# An antibody Fv against the reductase component of p-hydroxyphenylacetate 3-hydroxylase

An arginine on a target loop was the most distinctive residue of this site, met by both chains of the starting antibody. Around it lay more arginines, a short helix and a strand ending in a turn. The target was the reductase component of p-hydroxyphenylacetate 3-hydroxylase from Pseudomonadota, possibly a single domain of it.

Target sequence: MFEPSPERFRAALGRFATGVTIVTARAADGAPVGLTANSFNSVSLEPPLVLWSLALRSRALPVFESAAHYAIHVLGVTQQALAQRFASRQADRWAGVAWTPNADGVPLLPDCAAVFECRSRSRYVEGDHVILVAEVLRCRHDGTASPLLYHGGRFYTEHPL

Starting Fv: VH: QVQLVESGAEVKKPGSSVKVSCKASGGSSKTYTLSWVRQAPGRGLEWMGRFVALGGKTNYAQNFPGRVTITADKSTSTVYMELRSLTSDDTAVYYCARSDPGVSMGVWGQGTMVTVSS VL: AIRMTQSPSTLSASVGDRVTITCRASQTIDEELAWYQQKPGKAPKLLIYDADELHSGVPSRFSGSGSGTEFTLTISSLQPDDFATYYCQQDYDQLQLTFGQGTRLEIK

Predicted complex (target, then binder):
Amino acid sequence: MFEPSPERFRAALGRFATGVTIVTARAADGAPVGLTANSFNSVSLEPPLVLWSLALRSRALPVFESAAHYAIHVLGVTQQALAQRFASRQADRWAGVAWTPNADGVPLLPDCAAVFECRSRSRYVEGDHVILVAEVLRCRHDGTASPLLYHGGRFYTEHPL
Amino acid sequence: QVQLVESGAEVKKPGSSVKVSCKASGGSSKTYTLSWVRQAPGRGLEWMGRFVALGGKTNYAQNFPGRVTITADKSTSTVYMELRSLTSDDTAVYYCARSDPGVSMGVWGQGTMVTVSS
Amino acid sequence: AIRMTQSPSTLSASVGDRVTITCRASQTIDEELAWYQQKPGKAPKLLIYDADELHSGVPSRFSGSGSGTEFTLTISSLQPDDFATYYCQQDYDQLQLTFGQGTRLEIK
């Protein structure tokens, strides 16, 4: 019998290929905040809802707990370096990063495969994470962008069958 | 600058229970986790469980099955730990400790001595 | 639960010495390790989190390193204030936090 130790469980989870996102918001002092996440999923078409989960230990938790708005960016294959930057412990993740605010003041990253501009809706603390459900206010996509994929701890892109 | 102040020392008989309080002052965050950690005389540190401020969830150490309950009163910024079915092995200092996101247990209460004797 | 084993259990050293304390985890815990200092009659004090991040107000003579299963706490030049007991603690499994058994640092 295979008990789900943290190590075994993470290894099994890594078999599920995902896209890669960066989620952005503004801190209370107006500073941009962002982090790389691969827990993004759809929830509902009507109303248009998405979810992602955030570790309770994340330094970004206070920002996302209080933010009324945030944006979720689905990354394209050319954005691997950006994904690594926003997953890193680097002190200034935003140095040299291009962005513009949206109507709600939320930082938007250019050249992404898709962008979801969100209003925070509900949250559910479970175990060591919080599930964050958002209503999508605006979204856009670039149908020519090859996706950045994450599988088995490595980055990939698509290869049609 | 968050500070944690615990309730005073207690002397208890075997078979009874004890409820220790931990009152926070300063700070306005809703995203912290508050742990309870005990230390028997001359012994190491033992994690007992935690309270997650966001959502009010609790989790307990496996080595205290069914004996620990952690509750909170938001109006007084106080977290409580109740340990039931006391034995002399439960004689220890009981600490509350706060972890903010991205940091381990950076703020500790002064400790509450609980003595269990007949 | 993830077992944390410190070595040595007791360490004798003199002021000015370079001191190293080791912590080993029973499985990989990535960098999810903290170090605490405790003096008799006092609450533990956080020194280092995430294996190598110095907590606010902690002197720079303290440093941490390691990842996976092996971690070290180093004091580059021991001061009189550093004689204490040191504990490592993993938070890789945030639902079952565990501490090492402690290392008592004594004056030689």

All structures and outcomes here came from prediction, not measurement. Numbering is sequential along each chain. Antibody residues are marked VH or VL, and the loop arginine is target Arg57. Each mutant was built on and compared with the reference, the best design up to that point.

## VH CDR2, VH CDR3 and the edge of VL CDR1

Phenylalanine in place of VH Leu54 left the Fv a weaker predicted binder. The leucine had rested against target Leu61, Glu65, Val125 and Val130, between the helix and the strands. The ring kept these neighbours and also reached target Arg123. No contact was lost to explain the drop, though a rigid ring may have fitted this mostly aliphatic patch less comfortably.

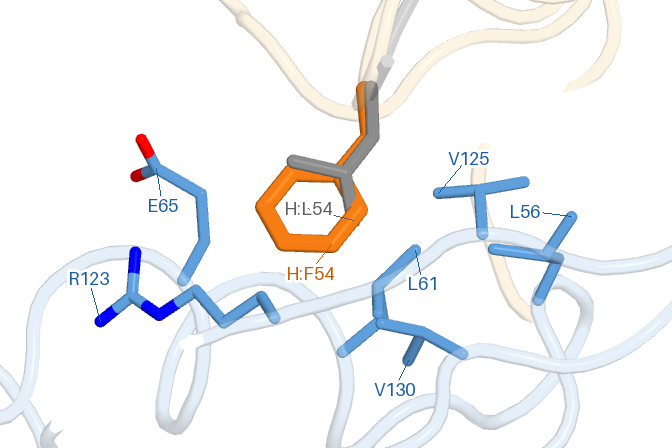
Phenylalanine in place of VH Leu54 near target Leu61, Glu65, Arg123, Val125 and Val130, with the old side chain gray, the new one orange and target residues blue. Each close-up shows one of several predicted models, with close polar atoms joined by dashes; some don't hold up in repeat predictions, and the text doesn't count them.

The next mutant had serine in place of VH Gly106, and predicted binding was preserved. Neither residue made lasting contact with the target from this CDR3 position. A tie did not replace the reference, so glycine stayed.

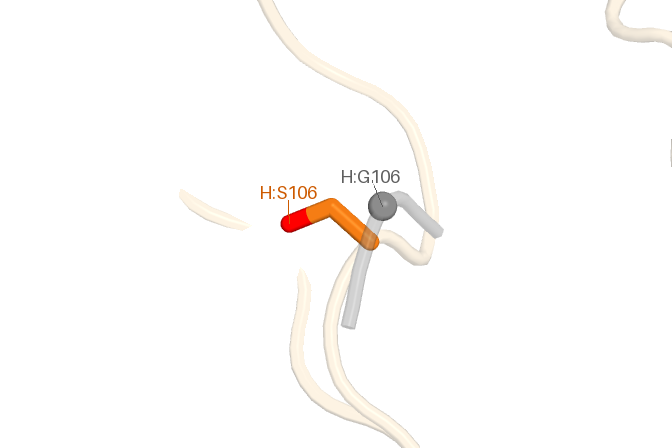
Serine in place of VH Gly106, with no target residue close enough to draw.

With isoleucine in place of VH Leu54 and asparagine in place of VL Asp30, the Fv was predicted to bind less tightly. Isoleucine, which branches nearer the backbone, touched only target Glu65 and gave up leucine's hydrophobic partners. The neutral asparagine lost the salt bridge to target Arg10, and the backbone of VL Asp91 lost its hydrogen bond to target Arg57. Either mutation could have been responsible.

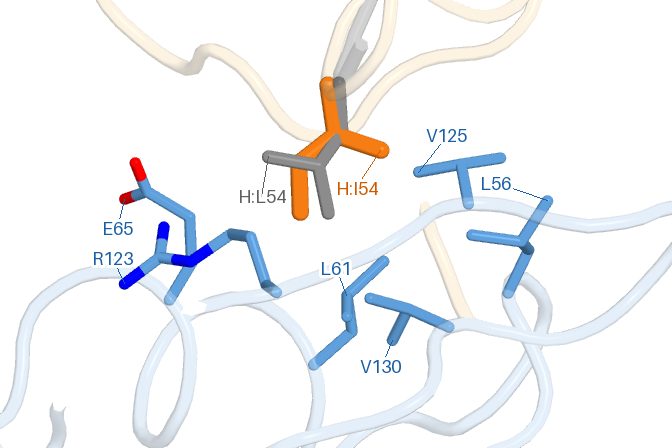
Isoleucine in place of VH Leu54, with target Leu61, Glu65, Val125 and Val130.

With leucine in place of VH Gly55, modelled binding was weaker than for the reference. Glycine had only grazed target Val125, whereas leucine lay along target Arg123, Tyr124 and Val125. Since the added contact did not help, this CDR2 turn may have depended on glycine's small size or backbone freedom.

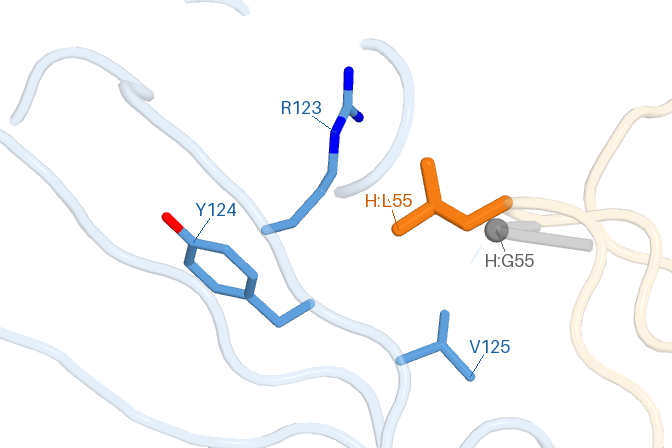
Leucine in place of VH Gly55, with target Arg123, Tyr124 and Val125.

Tyrosine in place of VH Gly102 made the Fv a weaker predicted binder. The backbone-to-backbone hydrogen bond with target Arg57 survived, and the tyrosine added packing and a hydrogen bond against target Arg59. VL Asp50 also gained a salt bridge to target Arg89. These gains did not account for the result, and the starting design remained the reference.

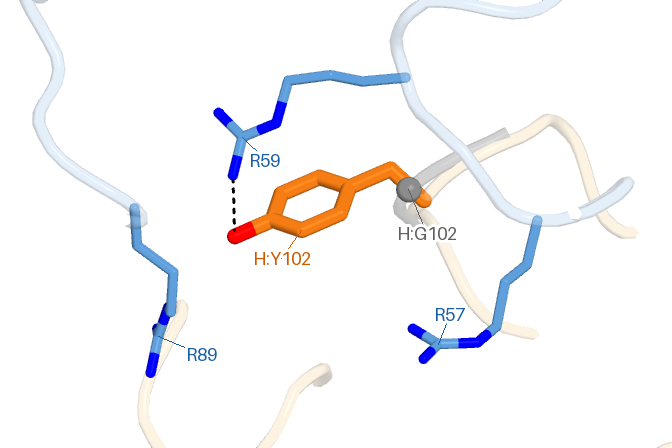
Tyrosine in place of VH Gly102, with target Arg57, Arg59 and Arg89.

## VL CDR3

A mutant with tryptophan in place of VL Asp91 retained its predicted binding. Aspartate had hydrogen-bonded to target Arg57 through its backbone, while tryptophan packed against that arginine instead. One interaction seemed to offset the other, and the mutation was not kept.

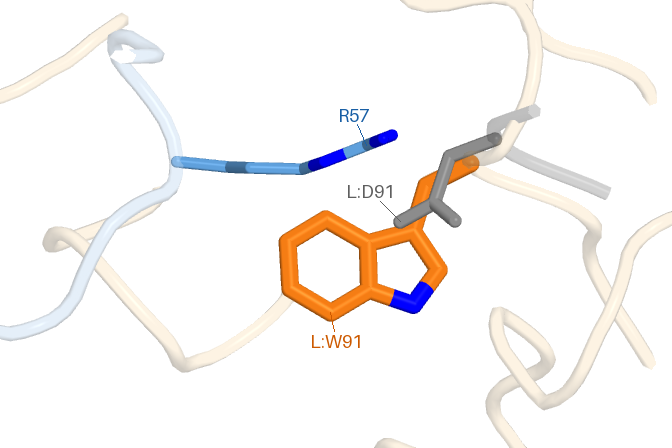
Tryptophan in place of VL Asp91, with target Arg57.

With isoleucine in place of VL Asp93, the Fv appeared in the model to bind more tightly. Both side chains sat against target Pro6, in the helix near the amino terminus. Proline's nonpolar ring offers a carboxylate no hydrogen bond, so a hydrocarbon neighbour probably suited it better. Although VH Leu54 lost touch with target Glu65, this mutant became the reference.

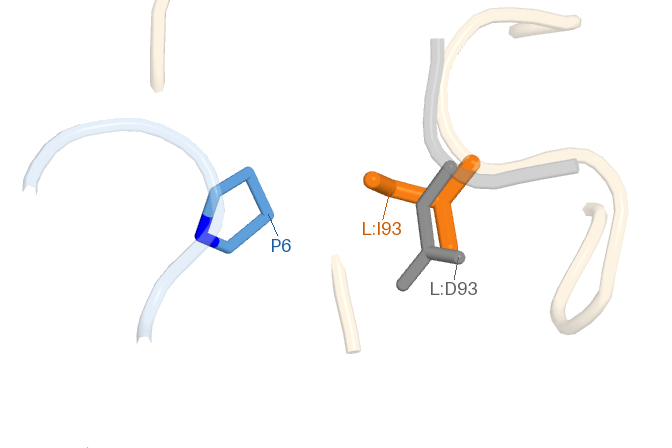
Isoleucine in place of VL Asp93, with target Pro6.

## The CDR1 loops and VL CDR2

With alanine in place of VH Thr31 and glutamine in place of VL Asp52, predicted binding fell below that of the reference. Alanine still met target Leu61 and Pro62 but no longer reached Glu65. Glutamine lost the salt bridge to target Arg89, and the bridges from VL Glu53 to Arg89 and from VL Asp30 to target Arg10 went too. VH Val52 gained contact with target Val125. The lost charge pairs were a plausible cause, but the two mutations could not be separated.

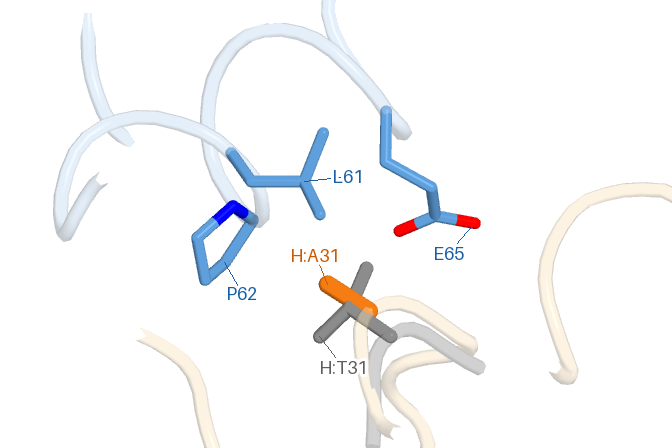
Alanine in place of VH Thr31, with target Leu61, Pro62 and Glu65.

Tyrosine in place of VL Glu32 produced a stronger predicted binder. Glutamate had both packed against target Arg57 and formed a salt bridge with it, and tyrosine kept only the packing. An aromatic face can lie against arginine's flat, charged end and costs less to strip of water than a carboxylate, which may explain the gain. The new reference carried both VL Tyr32 and VL Ile93.

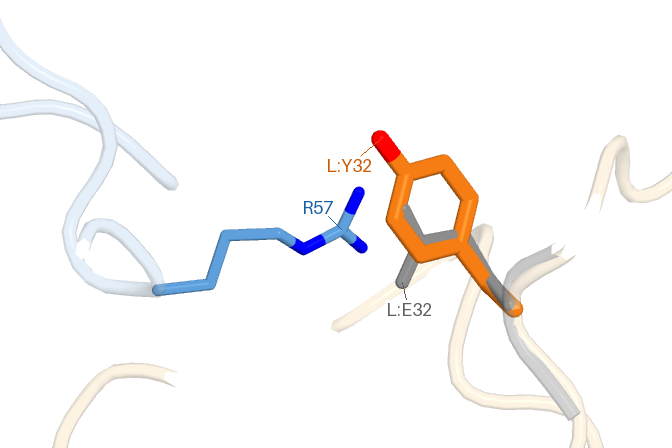
Tyrosine in place of VL Glu32, with target Arg57.

In the mutant with leucine in place of VH Thr31, computed binding diminished. Leucine covered the same target residues, Leu61, Pro62 and Glu65. Nearby, VH Lys30 lost contact with Glu65, and VH Leu54 traded target Arg123, which it touched in this reference, for Glu65. Perhaps a wholly nonpolar side chain was a poor neighbour for the glutamate.

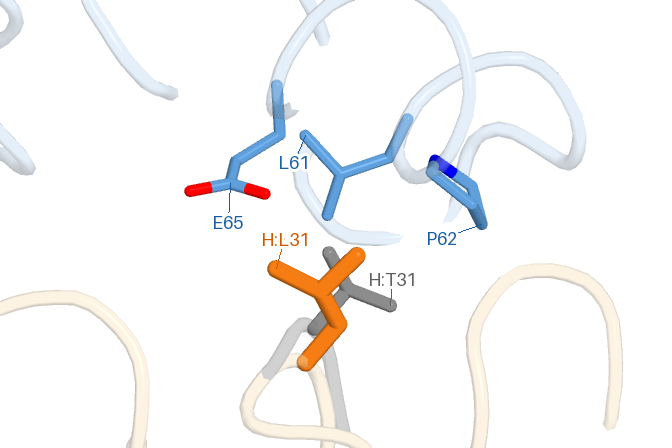
Leucine in place of VH Thr31, with target Leu61, Pro62 and Glu65.

## The target's arginines and VH CDR3

With arginine in place of VH Gly55 and glutamine in place of VL Tyr92, the Fv was predicted to bind far less tightly. The new arginine touched target Val125 but brought its positive charge close to target Arg123. Glutamine kept tyrosine's hydrogen bond to target Arg10, yet lost the packing there and the backbone hydrogen bond to target Arg57. Hydrogen bonds from VH Lys57 to the Val125 backbone and from VL Tyr49 to target Arg59 also disappeared. Repulsion and the missing ring could both have contributed.

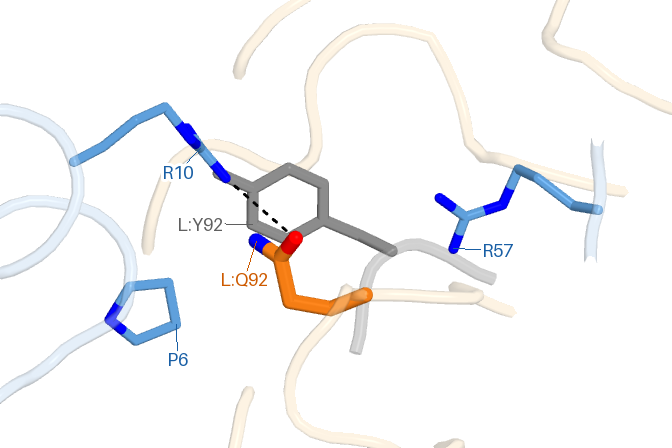
Glutamine in place of VL Tyr92, with target Pro6, Arg10 and Arg57.

With leucine in place of VH Met105, modelled binding was about the same as for the reference. Neither hydrophobic side chain steadily engaged the target, and methionine stayed.

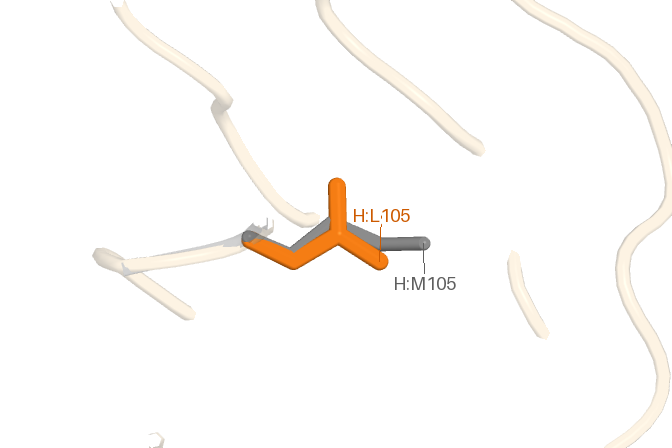
Leucine in place of VH Met105, with no target residue near enough to draw.

Tyrosine in place of VH Gly102, now on the reference carrying VL Tyr32 and VL Ile93, again left a weaker predicted binder. Here glycine's backbone had hydrogen-bonded to both target Arg57 and Arg59. Tyrosine kept the first bond and engaged Arg59 through its side chain instead. VL Tyr49 lost its bond to Arg59, while VL Tyr92 gained contact with target Pro6. The same result on two backgrounds suggested that CDR3 sat best against this loop with glycine here.

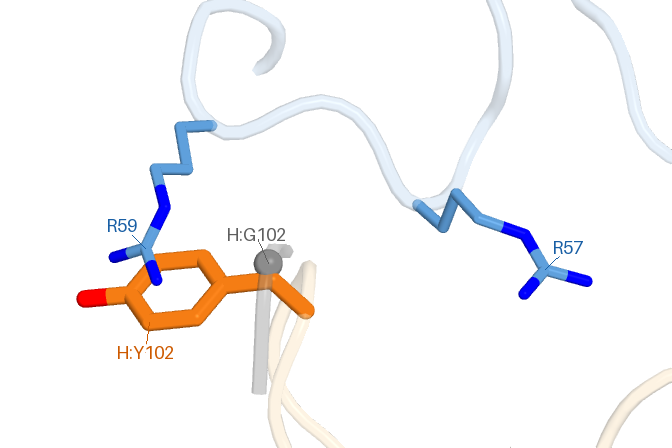
Tyrosine in place of VH Gly102, with target Arg57 and Arg59.

The mutant with aspartate in place of VL Glu31 showed unchanged predicted binding. Glutamate had only brushed target Arg89, whereas aspartate formed a salt bridge with it. With acidic partners already available in VL CDR2, that arginine may have had little to gain from another. The reference stood.

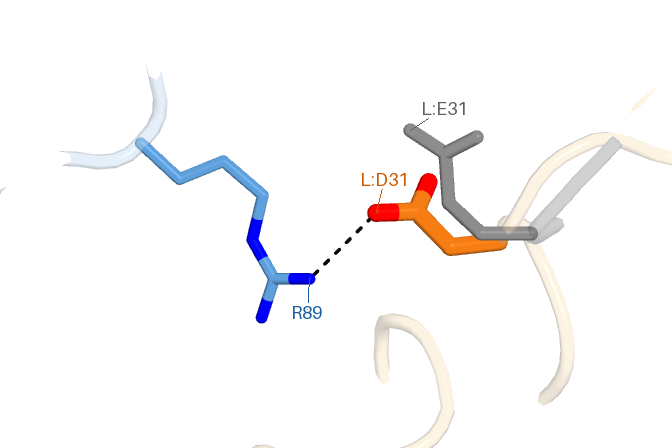
Aspartate in place of VL Glu31, with target Arg89.

## VH CDR1 and the target helix

With tyrosine in place of VH Thr31 and isoleucine in place of VH Thr33, the Fv was computed to bind more tightly. Tyrosine kept the packing on target Leu61, Pro62 and Glu65 and added a hydrogen bond to Glu65. Isoleucine just reached target Leu56, from a position that had made no steady contact. VH Lys30 went from packing against Glu65 to forming a salt bridge with it, and VH Leu54 shifted from target Arg123 to Glu65. A ring with a hydroxyl seemed well matched to this partly nonpolar, partly acidic surface, but neither mutation was tested alone. Both entered the reference.

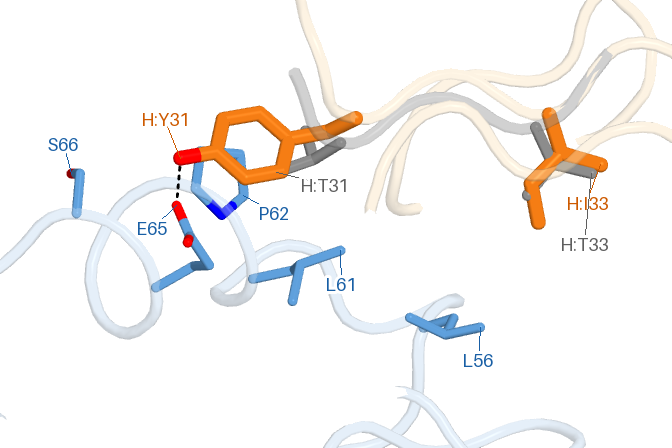
Tyrosine in place of VH Thr31 and isoleucine in place of VH Thr33, with target Leu56, Leu61, Pro62 and Glu65.

With isoleucine in place of VH Lys30, predicted binding matched that of the reference. The salt bridge to target Glu65 gave way to a marginal contact, which suggested that the bridge had contributed little. Lysine was retained.

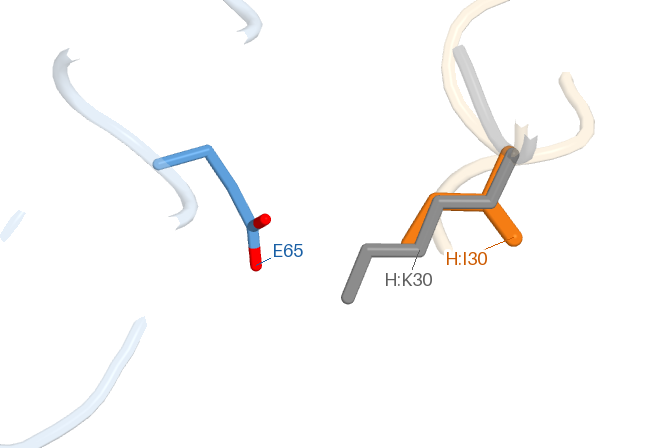
Isoleucine in place of VH Lys30, with target Glu65.

## What the target wanted

The best design combined VH Tyr31, VH Ile33, VL Tyr32 and VL Ile93. It was predicted to bind far better than the starting Fv, with a confidently modelled interface.

Best Fv: VH: QVQLVESGAEVKKPGSSVKVSCKASGGSSKYYILSWVRQAPGRGLEWMGRFVALGGKTNYAQNFPGRVTITADKSTSTVYMELRSLTSDDTAVYYCARSDPGVSMGVWGQGTMVTVSS VL: AIRMTQSPSTLSASVGDRVTITCRASQTIDEYLAWYQQKPGKAPKLLIYDADELHSGVPSRFSGSGSGTEFTLTISSLQPDDFATYYCQQDYIQLQLTFGQGTRLEIK

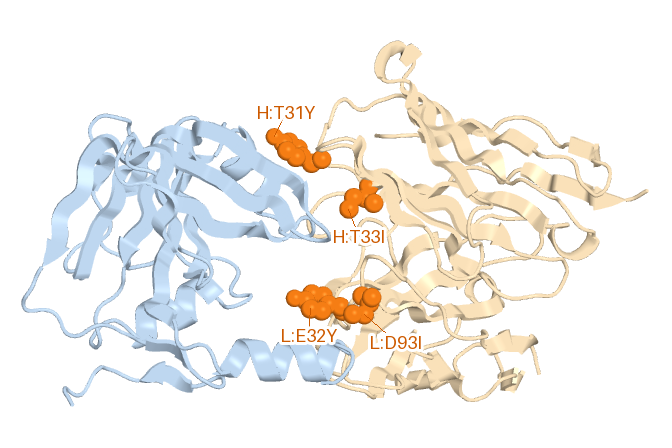
The whole final complex, with the target pale blue, the binder pale orange and side chains that differ from the start as orange spheres.

At target Arg57, the predictions favored an aromatic ring at VL 32, alongside backbone hydrogen bonds from VH Gly102, VL Asp91 and VL Tyr92. At target Pro6 they favored a hydrophobic side chain at VL 93. Against target Leu61, Pro62 and Glu65, they preferred tyrosine at VH 31, at least when paired with isoleucine at VH 33, with VH Pro101 packing on the same helix. Leucine remained the best option tried at VH 54, beside target Val125.

Polar contacts completed the modelled interface. VL Asp30 and VL Tyr92 met target Arg10, VL Asp52 and VL Glu53 met target Arg89, and VH Arg50 and VH Lys57 held the target segment from Val125 to Gly127. Mutants that removed VL Asp30, Asp52 or Tyr92 fared worse, though each carried a second mutation.

The predictions argued against bulky replacements for VH Gly55 and VH Gly102, a purely nonpolar side chain at VH 31 and, less certainly, positive charge near target Arg123. Extra contacts and salt bridges did not reliably help. The models favored side chains that matched the chemistry of the surface they faced, with the glycines at the interface left in place.